Mutations in a minibinder against a Sunxiuqinia leucine-rich repeat protein

A tyrosine, flanked on its β-strand by another tyrosine and a phenylalanine, is the most distinctive residue of this site. The target was a leucine-rich repeat domain-containing protein from Sunxiuqinia, possibly a single domain of it, and the binder was an 89-residue minibinder.

Target sequence: MLLLLSLSVFSQESNPVELFEGRGITSTPQRIMDLSYQNLQEVPISTNLPGIEVLILDNNQLTELPNWINNLTNLRILSVRNNKLIEVNSLLSHCTKLEQLHLTGNAALTDLPNLSSCRNLMLVDVVGTRIREIPAHIRTMDHLYYFKYNPGEK

Starting binder: GLTLDERIDALFLALAEKAPPDMTAQEMLDLVREEFDDPDAVVRVLDEDGEVLAADPNPGIDPEKFPFVRGVEFQIHNLVVELEVPEDQ

Modelled complex:
């Protein structure tokens, strides 16, 4: 509960995690790992803990997700805001409990892998990336309620 | 005051709470306009196949007046709300 509220860097009223709690579609995550602002160029292998439900990697220097991301089979919220991602590893599709994907501020990111196996995915945020429209494979997902992006091009 | 993200999140919450499952596309458009009073925003309501069911007659956001635009897509029941909003820097 408290960490979900602290993930709302804007205000408690704008916390995207809270958007779904009142509708009986989420439960409070219990295993939360916050590695934000650690100047990471890669995620430490000590983070490979299958019980993690929330992984926060915001404000680092990551160029890719870890190659073991698929071991986080209980992952519900992945936040990788303000990093240097150029792609999102398709192994993320093995995180089938994923509900929220926050990729804001990865300025070189152009595409997302097919995440249709993530049947609980409700929110994808790609503001500040090169993704200018909702990919077709994302649009057809049954549970997607909220997709944030920048449609304008210069 | 509220940031654009906070205003958009508030719109989503309002639609999720107020829109019954059998709401028509025009009723959804009217609800969006009631809940998100931004005259420069462009709103479209689509079906799940992407067909436009209701839309403002607005021809789009003037890029000379508004060089930065935020896009959002909400799915509410069987309708999709597509919103484009001018964004201040």
């Amino acid at each position: 509960m408290l960490l979900l509220l602290s993930l709302s860097v804007f205000s408690q009223e704008s916390n995207p995690v809270e958007l779904f709690e009142g509708r009986g579609i989420t439960s409070t995550p219990q295993r939360i790992m916050d590695l934000s602002y650690q100047n990471l160029q890669e995620v430490p292998i000590s983070t490979n803990l299958p019980g993690i439900e929330v992984l926060i990697l915001d404000n680092n220097q990551l160029t890719e997700l870890p190659n073991w991301i698929n071991n986080l089979t209980n992952l519900r919220i992945l936040s990788v805001r303000n990093n240097k991602l150029i792609e999102v590893n398709s192994l993320l599709s093995h995180c089938t409990k994923l509900e929220q994907l926050h990729l804001t501020g990865n300025a070189a990111l152009t595409d997302l892998p097919n995440l249709s196996s993530c049947r609980n995915l409700m929110l994808v945020d790609v503001v500040g990336t090169r993704i200018r429209e909702i990919p077709a494979h994302i649009r057809t997902m049954d549970h997607l309620y909220y997709f944030k992006y920048n449609p304008g091009e210069k | 005051g509220l940031t654009l993200d906070e205003r958009i999140d508030a719109l989503f919450l309002a639609l999720a709470e107020k829109a019954p499952p059998d709401m028509t596309a025009q009723e959804m458009l009217d609800l969006v306009r009631e809940e998100f009073d931004d005259p420069d925003a462009v709103v479209r309501v689509l079906d799940e196949d992407g067909e436009v069911l209701a839309a403002d007659p607005n021809p789009g956001i003037d890029p000379e007046k508004f060089p930065f635009v935020r896009g959002v897509e909400f799915q509410i029941h069987n309708l999709v709300v597509e919103l484009e909003v001018p964004e201040d820097q």

Every structure and every effect on binding described here came from computation, and none was measured. Each design was made from the running best and compared with it, beginning with the starting binder.

1. G71F put an aromatic ring on the binder's second strand. The starting binder had no reliable placement on the target, so Gly71 had no assignable contacts. The design scored below the start in predicted binding. Its own placement was also uncertain, leaving no structural explanation.

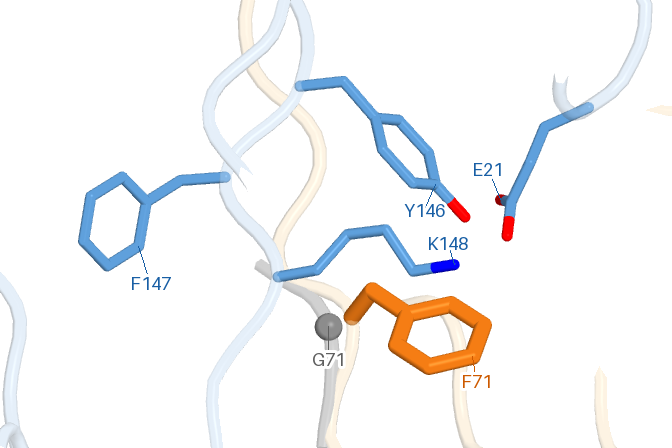
G71F near target Tyr146, Phe147 and Lys148, with the old binder laid onto the new pose, the old side chain in gray, the new one in orange and target residues in blue. Here and below, any dashes link polar atoms that lie close in one sampled model; only those that persist from model to model count as bonds in the text.

2. F12W+V72N enlarged an aromatic residue on the binder's first helix and made a second-strand valine polar; neither original residue had known partners. The pair was predicted to impair binding. The complex remained poorly defined, and the effects of the two mutations could not be separated.

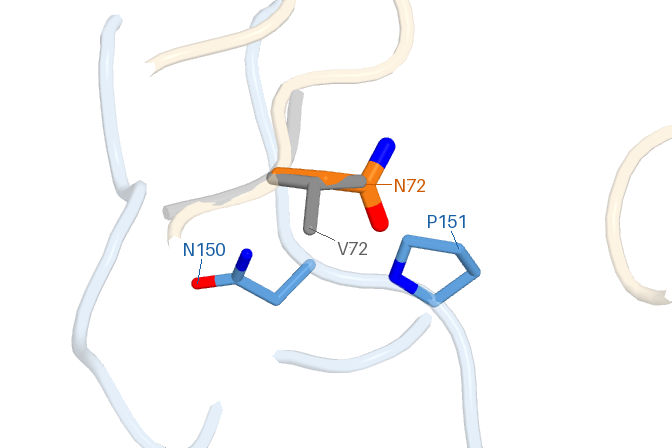
V72N with target Asn150 and Pro151, the old binder superimposed on the new pose.

3. D9N removed the charge from Asp9, another first-helix residue whose contacts could not yet be read. This design came out behind in the prediction, again without a trustworthy pose to show why. The starting binder remained the running best.

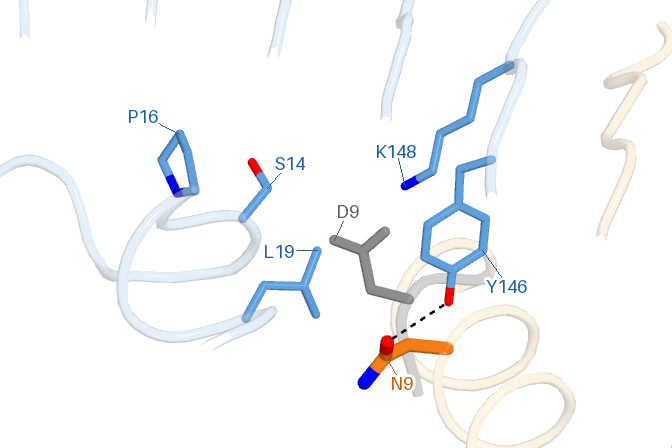
D9N with target Leu19, Tyr146 and Lys148.

4. Q75R replaced a second-strand glutamine, of unknown contacts, with a longer, positively charged side chain. The mutation was expected to enhance affinity greatly, and the design became the running best. The binder now took a well-defined position, with Arg75 hydrogen-bonding to the backbone of target Met141, lying against Asp142 and Tyr145, and pairing its main chain with that of Tyr145. Glutamine could supply the same main-chain bond, so the gain probably came from the guanidinium group reaching a loop that offers backbone carbonyls and a negative charge.

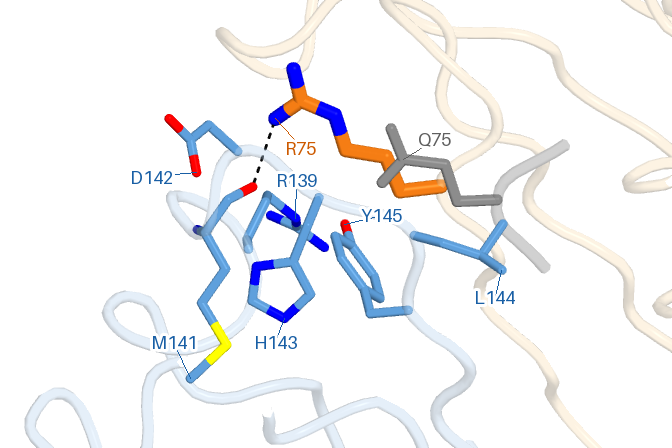
Q75R with target Met141, Asp142, His143 and Tyr145.

5. L13F+A16L enlarged two side chains on the first helix, where Leu13 had rested on target Arg23 and Ala16 had made no lasting contact. The design outperformed the running best in silico, and both mutations were carried forward. Phe13 kept Arg23 and added target Leu19 and Phe20, while Leu16 reached target Leu144. Burying more hydrophobic surface was the likely benefit, although neither mutation could be credited alone.

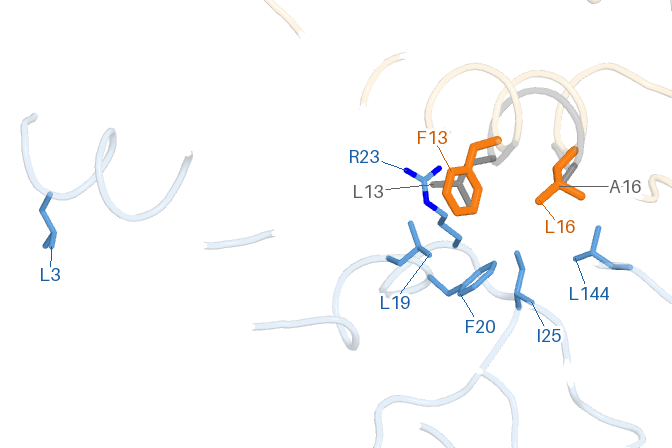
L13F+A16L with target Leu19, Phe20, Arg23 and Leu144.

6. R75H substituted histidine for an arginine that by now bonded to the target's Met141 backbone, formed a salt bridge with Asp142 and lay along His143 and Tyr145. Predicted binding fell far below that of the running best. His75 retained only the packing and main-chain bond with Tyr145. Being shorter and mostly neutral, histidine presumably could neither reach the loop nor complement its charge.

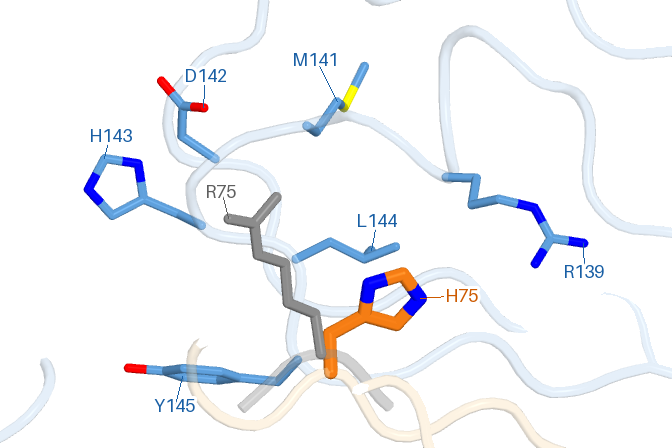
R75H beside target Met141, Asp142 and Tyr145.

7. R75W exchanged the same arginine, with its hold on the target loop from Met141 to His143, for a large aromatic residue. The design underperformed in silico, and Arg75 stayed. Trp75 preserved the main-chain bond to target Tyr145 and leaned on Leu144 and Tyr145, but lost the polar links to the loop. The extra packing may explain why tryptophan cost less than histidine while still falling short of arginine.

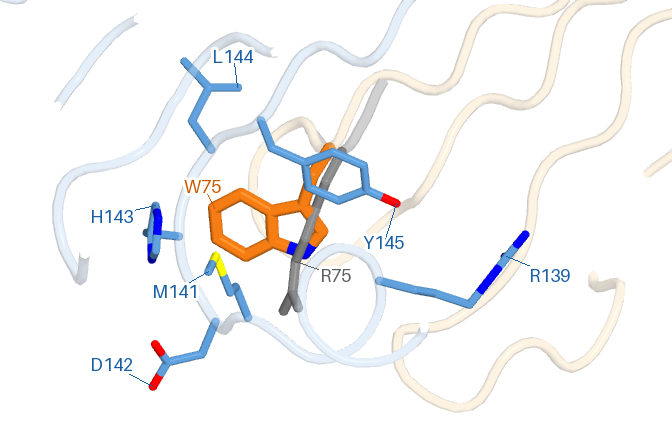
R75W beside target Asp142, Leu144 and Tyr145.

8. R70P introduced proline into the second strand, where Arg70 had lain against target Val127. It was predicted to impair binding severely and was not kept. Pro70 made a backbone hydrogen bond to target Tyr149, but the Val127 contact disappeared, as did the bond from the backbone of binder Val69 to target Asn150. Proline's restricted geometry probably bent this end of the strand out of its earlier alignment.

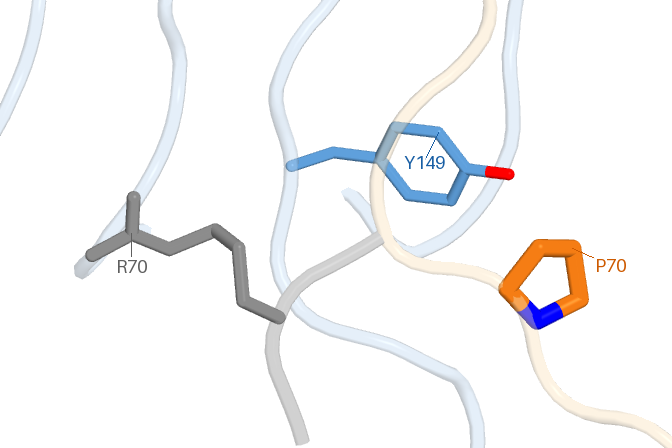
R70P with target Tyr149, the old binder laid onto the new pose.

9. G71L added a branched side chain to Gly71, whose contact had been a main-chain hydrogen bond with target Tyr149. The design came out far behind in the prediction. That bond survived and Leu71 touched target Tyr149 and Pro151, while binder Phe13 gained target Ile25 and binder Glu87 bonded to target Asn150. However, binder Glu73 and Glu84 lost their packing against target Tyr145 and Pro151, respectively. The added bulk seemed to shift how the sheet sat, at a cost the new contacts did not repay.

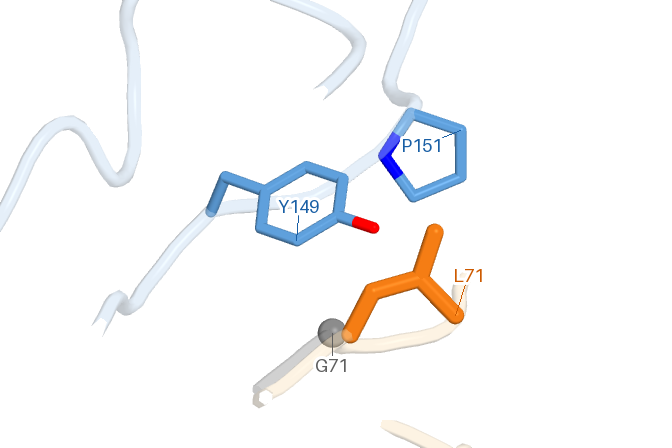
G71L with target Tyr149 and Pro151.

10. L16V shortened the helix residue that touched target Leu144. Predicted binding was essentially unchanged, and the running best kept leucine. Val16 still reached Leu144, suggesting that either aliphatic side chain could serve here. A salt bridge from binder Asp5 to target Lys148 and a contact from binder Phe13 to target Ile25 also appeared, with no net benefit.

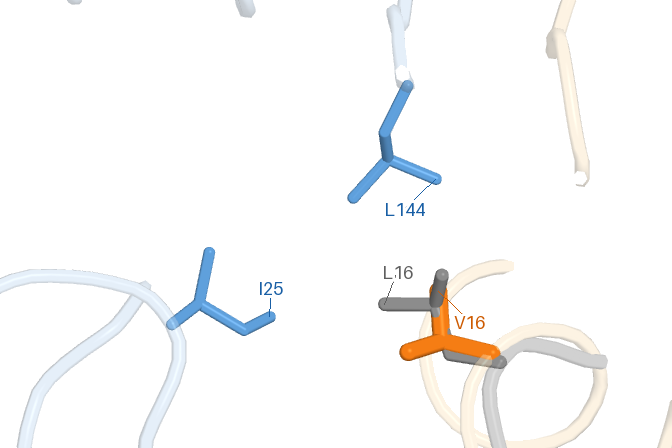
L16V with target Ile25 and Leu144.

11. E87A trimmed a binder loop glutamate that had only grazed target Asn150. The design came out about level in the prediction and was not carried forward. Ala87 had no persistent partner, which fitted a peripheral position contributing little to the interface.

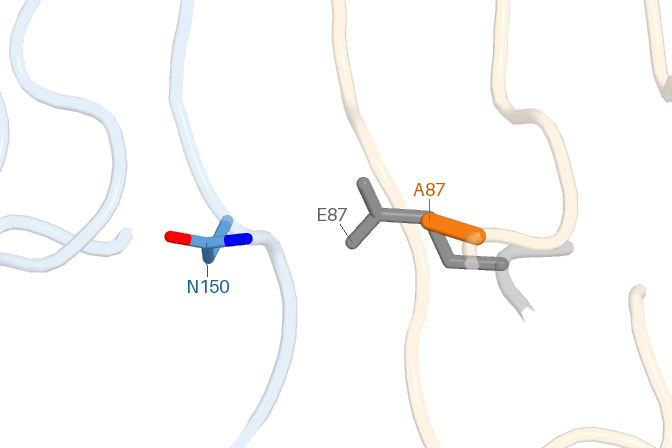
E87A with target Asn150.

12. I8L moved the branch point of a first-helix side chain that had packed against target Tyr146. This mutation was predicted to improve binding, and the design became the running best. Leu8 itself only brushed Tyr146, but binder Asp5 formed a salt bridge with target Lys148, binder Val72 settled against that lysine, and binder Glu82 paired with target Arg139. The benefit may therefore have been indirect, through a small adjustment of helix and sheet. The Asp5 bridge alone was an unlikely cause, since it had also appeared with L16V.

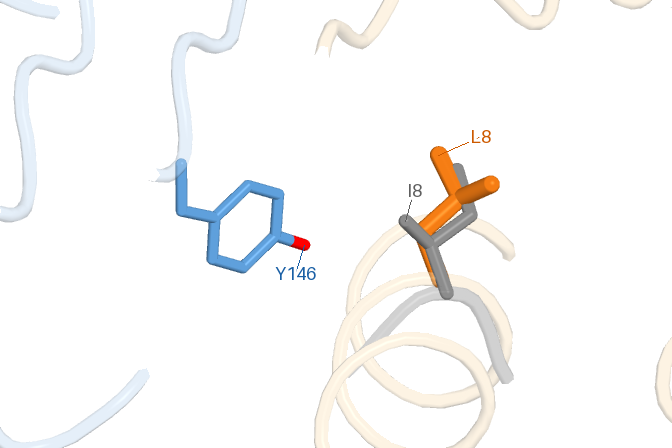
I8L with target Tyr146.

13. R75P placed proline where arginine had held the target's Met141 to His143 loop and paired its backbone with Tyr145. The design scored far below the running best in predicted binding, and could no longer be placed reliably on the target. Proline lacks both the long charged side chain and the amide hydrogen used in strand pairing, so both kinds of attachment probably suffered.

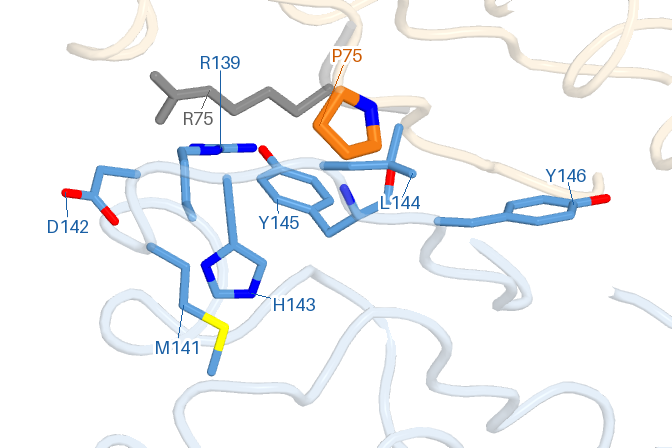
R75P laid onto the earlier design's pose, with target Met141, Asp142, His143 and Tyr145.

14. L16I+E73P altered helix and strand together. Leu16 had touched target Leu144, while Glu73 had contacted target Ile134, hydrogen-bonded to Tyr145, formed a salt bridge with Arg139 and paired its backbone with Phe147. The combination was expected to reduce affinity sharply and was dropped. No dependable pose remained. A proline in the middle of the pairing strand was the likelier culprit, especially as position 16 had tolerated valine, but neither mutation was tested alone.

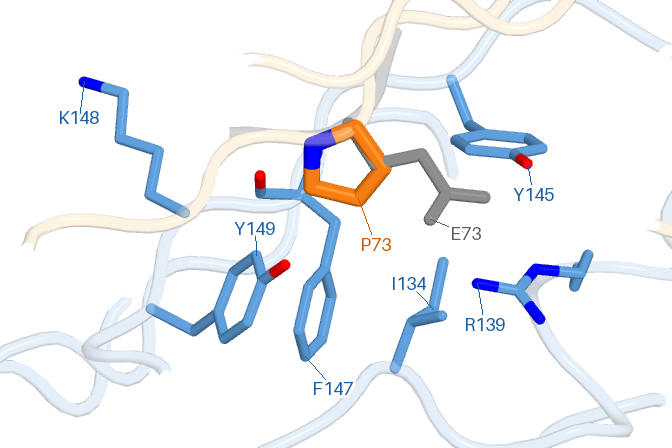
E73P laid onto the earlier design's pose, with target Ile134, Arg139, Tyr145 and Phe147.

15. R70L replaced the arginine lying against target Val127 with a shorter, uncharged residue. In silico, the design underperformed the running best. Leu70 maintained the Val127 contact, but the salt bridge between binder Glu82 and target Arg139 was lost. The local contacts did not explain the result, though arginine's length or charge may have helped position the sheet in a way that neither leucine nor proline could.

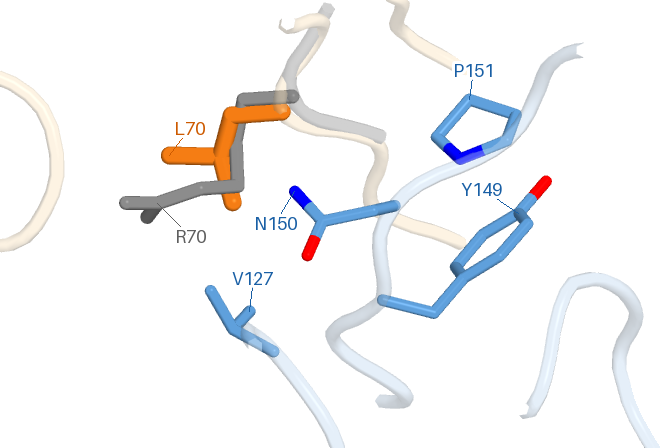
R70L with target Val127, Tyr149, Asn150 and Pro151.

16. D9P+V80L changed the first helix and third strand. Asp9 had packed against and hydrogen-bonded to target Tyr146 and formed a salt bridge with Lys148, whereas Val80 had scarcely reached target Tyr145. The prediction put this design far behind the running best. Pro9 touched target Leu19 and Tyr146 without those polar bonds, and Leu80 met target Arg139 and Tyr145. Binder Arg75 gained target Leu144, and binder Arg70 now lay close to the like-charged Lys148. Losing the aspartate and straining the helix plausibly outweighed the added packing, although V80L could have contributed.

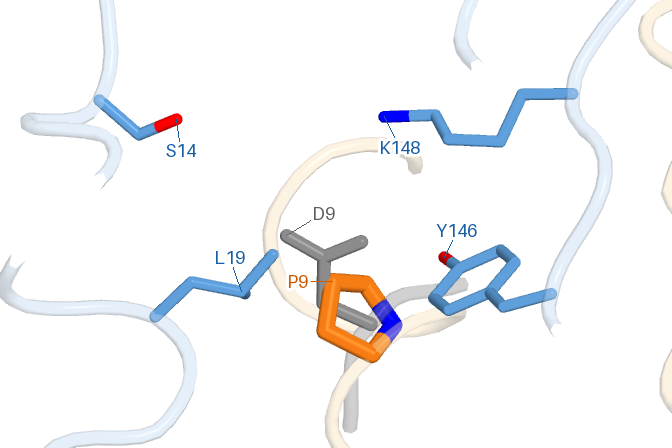
D9P with target Leu19, Tyr146 and Lys148.

17. D5Q+G71L neutralized Asp5, which had bridged to target Lys148 while lying near the like-charged Asp125, and enlarged Gly71, the backbone partner of target Tyr149. A large reduction in affinity was expected, and the running best stood. The binder's position became too uncertain to assign contacts. G71L alone had been very damaging in an earlier background and may have accounted for much of this, leaving the effect of D5Q unresolved.

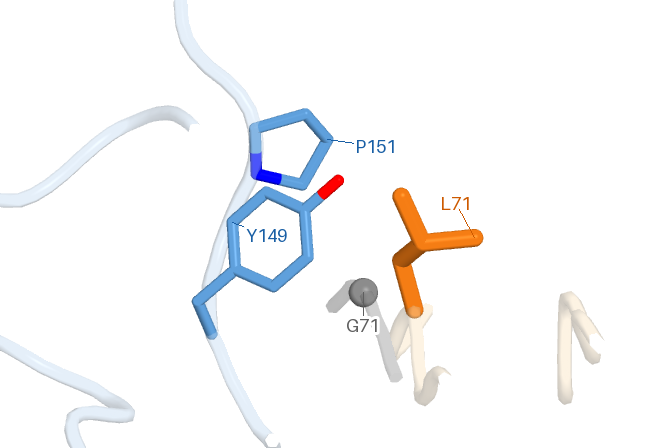
G71L in the D5Q+G71L design, with target Tyr149 and Pro151.

The best design overall was design 12, carrying I8L+L13F+A16L+Q75R. It scored far above the start in predicted binding, and its interface was modelled with confidence.

Final binder: GLTLDERLDALFFALLEKAPPDMTAQEMLDLVREEFDDPDAVVRVLDEDGEVLAADPNPGIDPEKFPFVRGVEFRIHNLVVELEVPEDQ

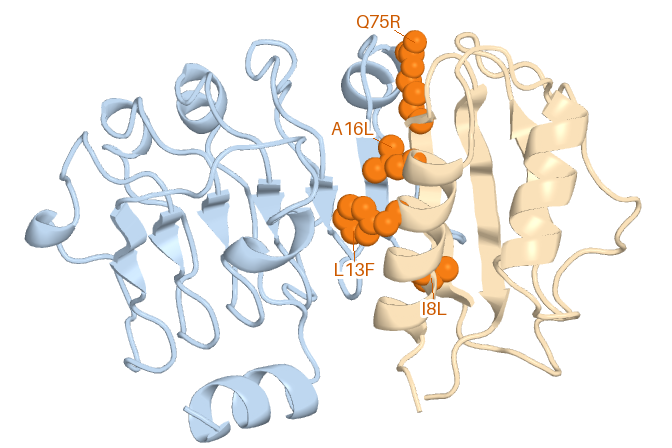
The whole final complex, with the target in pale blue, the binder in pale orange and the side chains that differ from the start as orange spheres.

Taken together, the predictions favored a binder that paired a strand with the target's own, joining binder positions 71, 73 and 75 to the backbones of target Tyr149, Phe147 and Tyr145. Arginine at 75 gave the largest gain, apparently by reaching the target's Met141 and Asp142, and it ranked above glutamine, histidine, tryptophan and proline. Glycine was preferred at 71 and arginine at 70. Glutamates at 73 and 82 complemented target Arg139, though their side chains were never tested in isolation.

On the binder's first helix, the predictions favored hydrophobic cover for target Leu19, Phe20 and Leu144, supplied by phenylalanines at 12 and 13 and leucine or valine at 16. Leucine was preferred to isoleucine at 8, and in the best model binder Asp9 engaged target Tyr146, the central tyrosine of the site, and joined Asp5 in pairing with target Lys148. Binder position 87 appeared to matter little. The changes to avoid, on this computed evidence, were bulk at 71, loss of either strand arginine, and proline in the pairing strand or, probably, the contacting helix.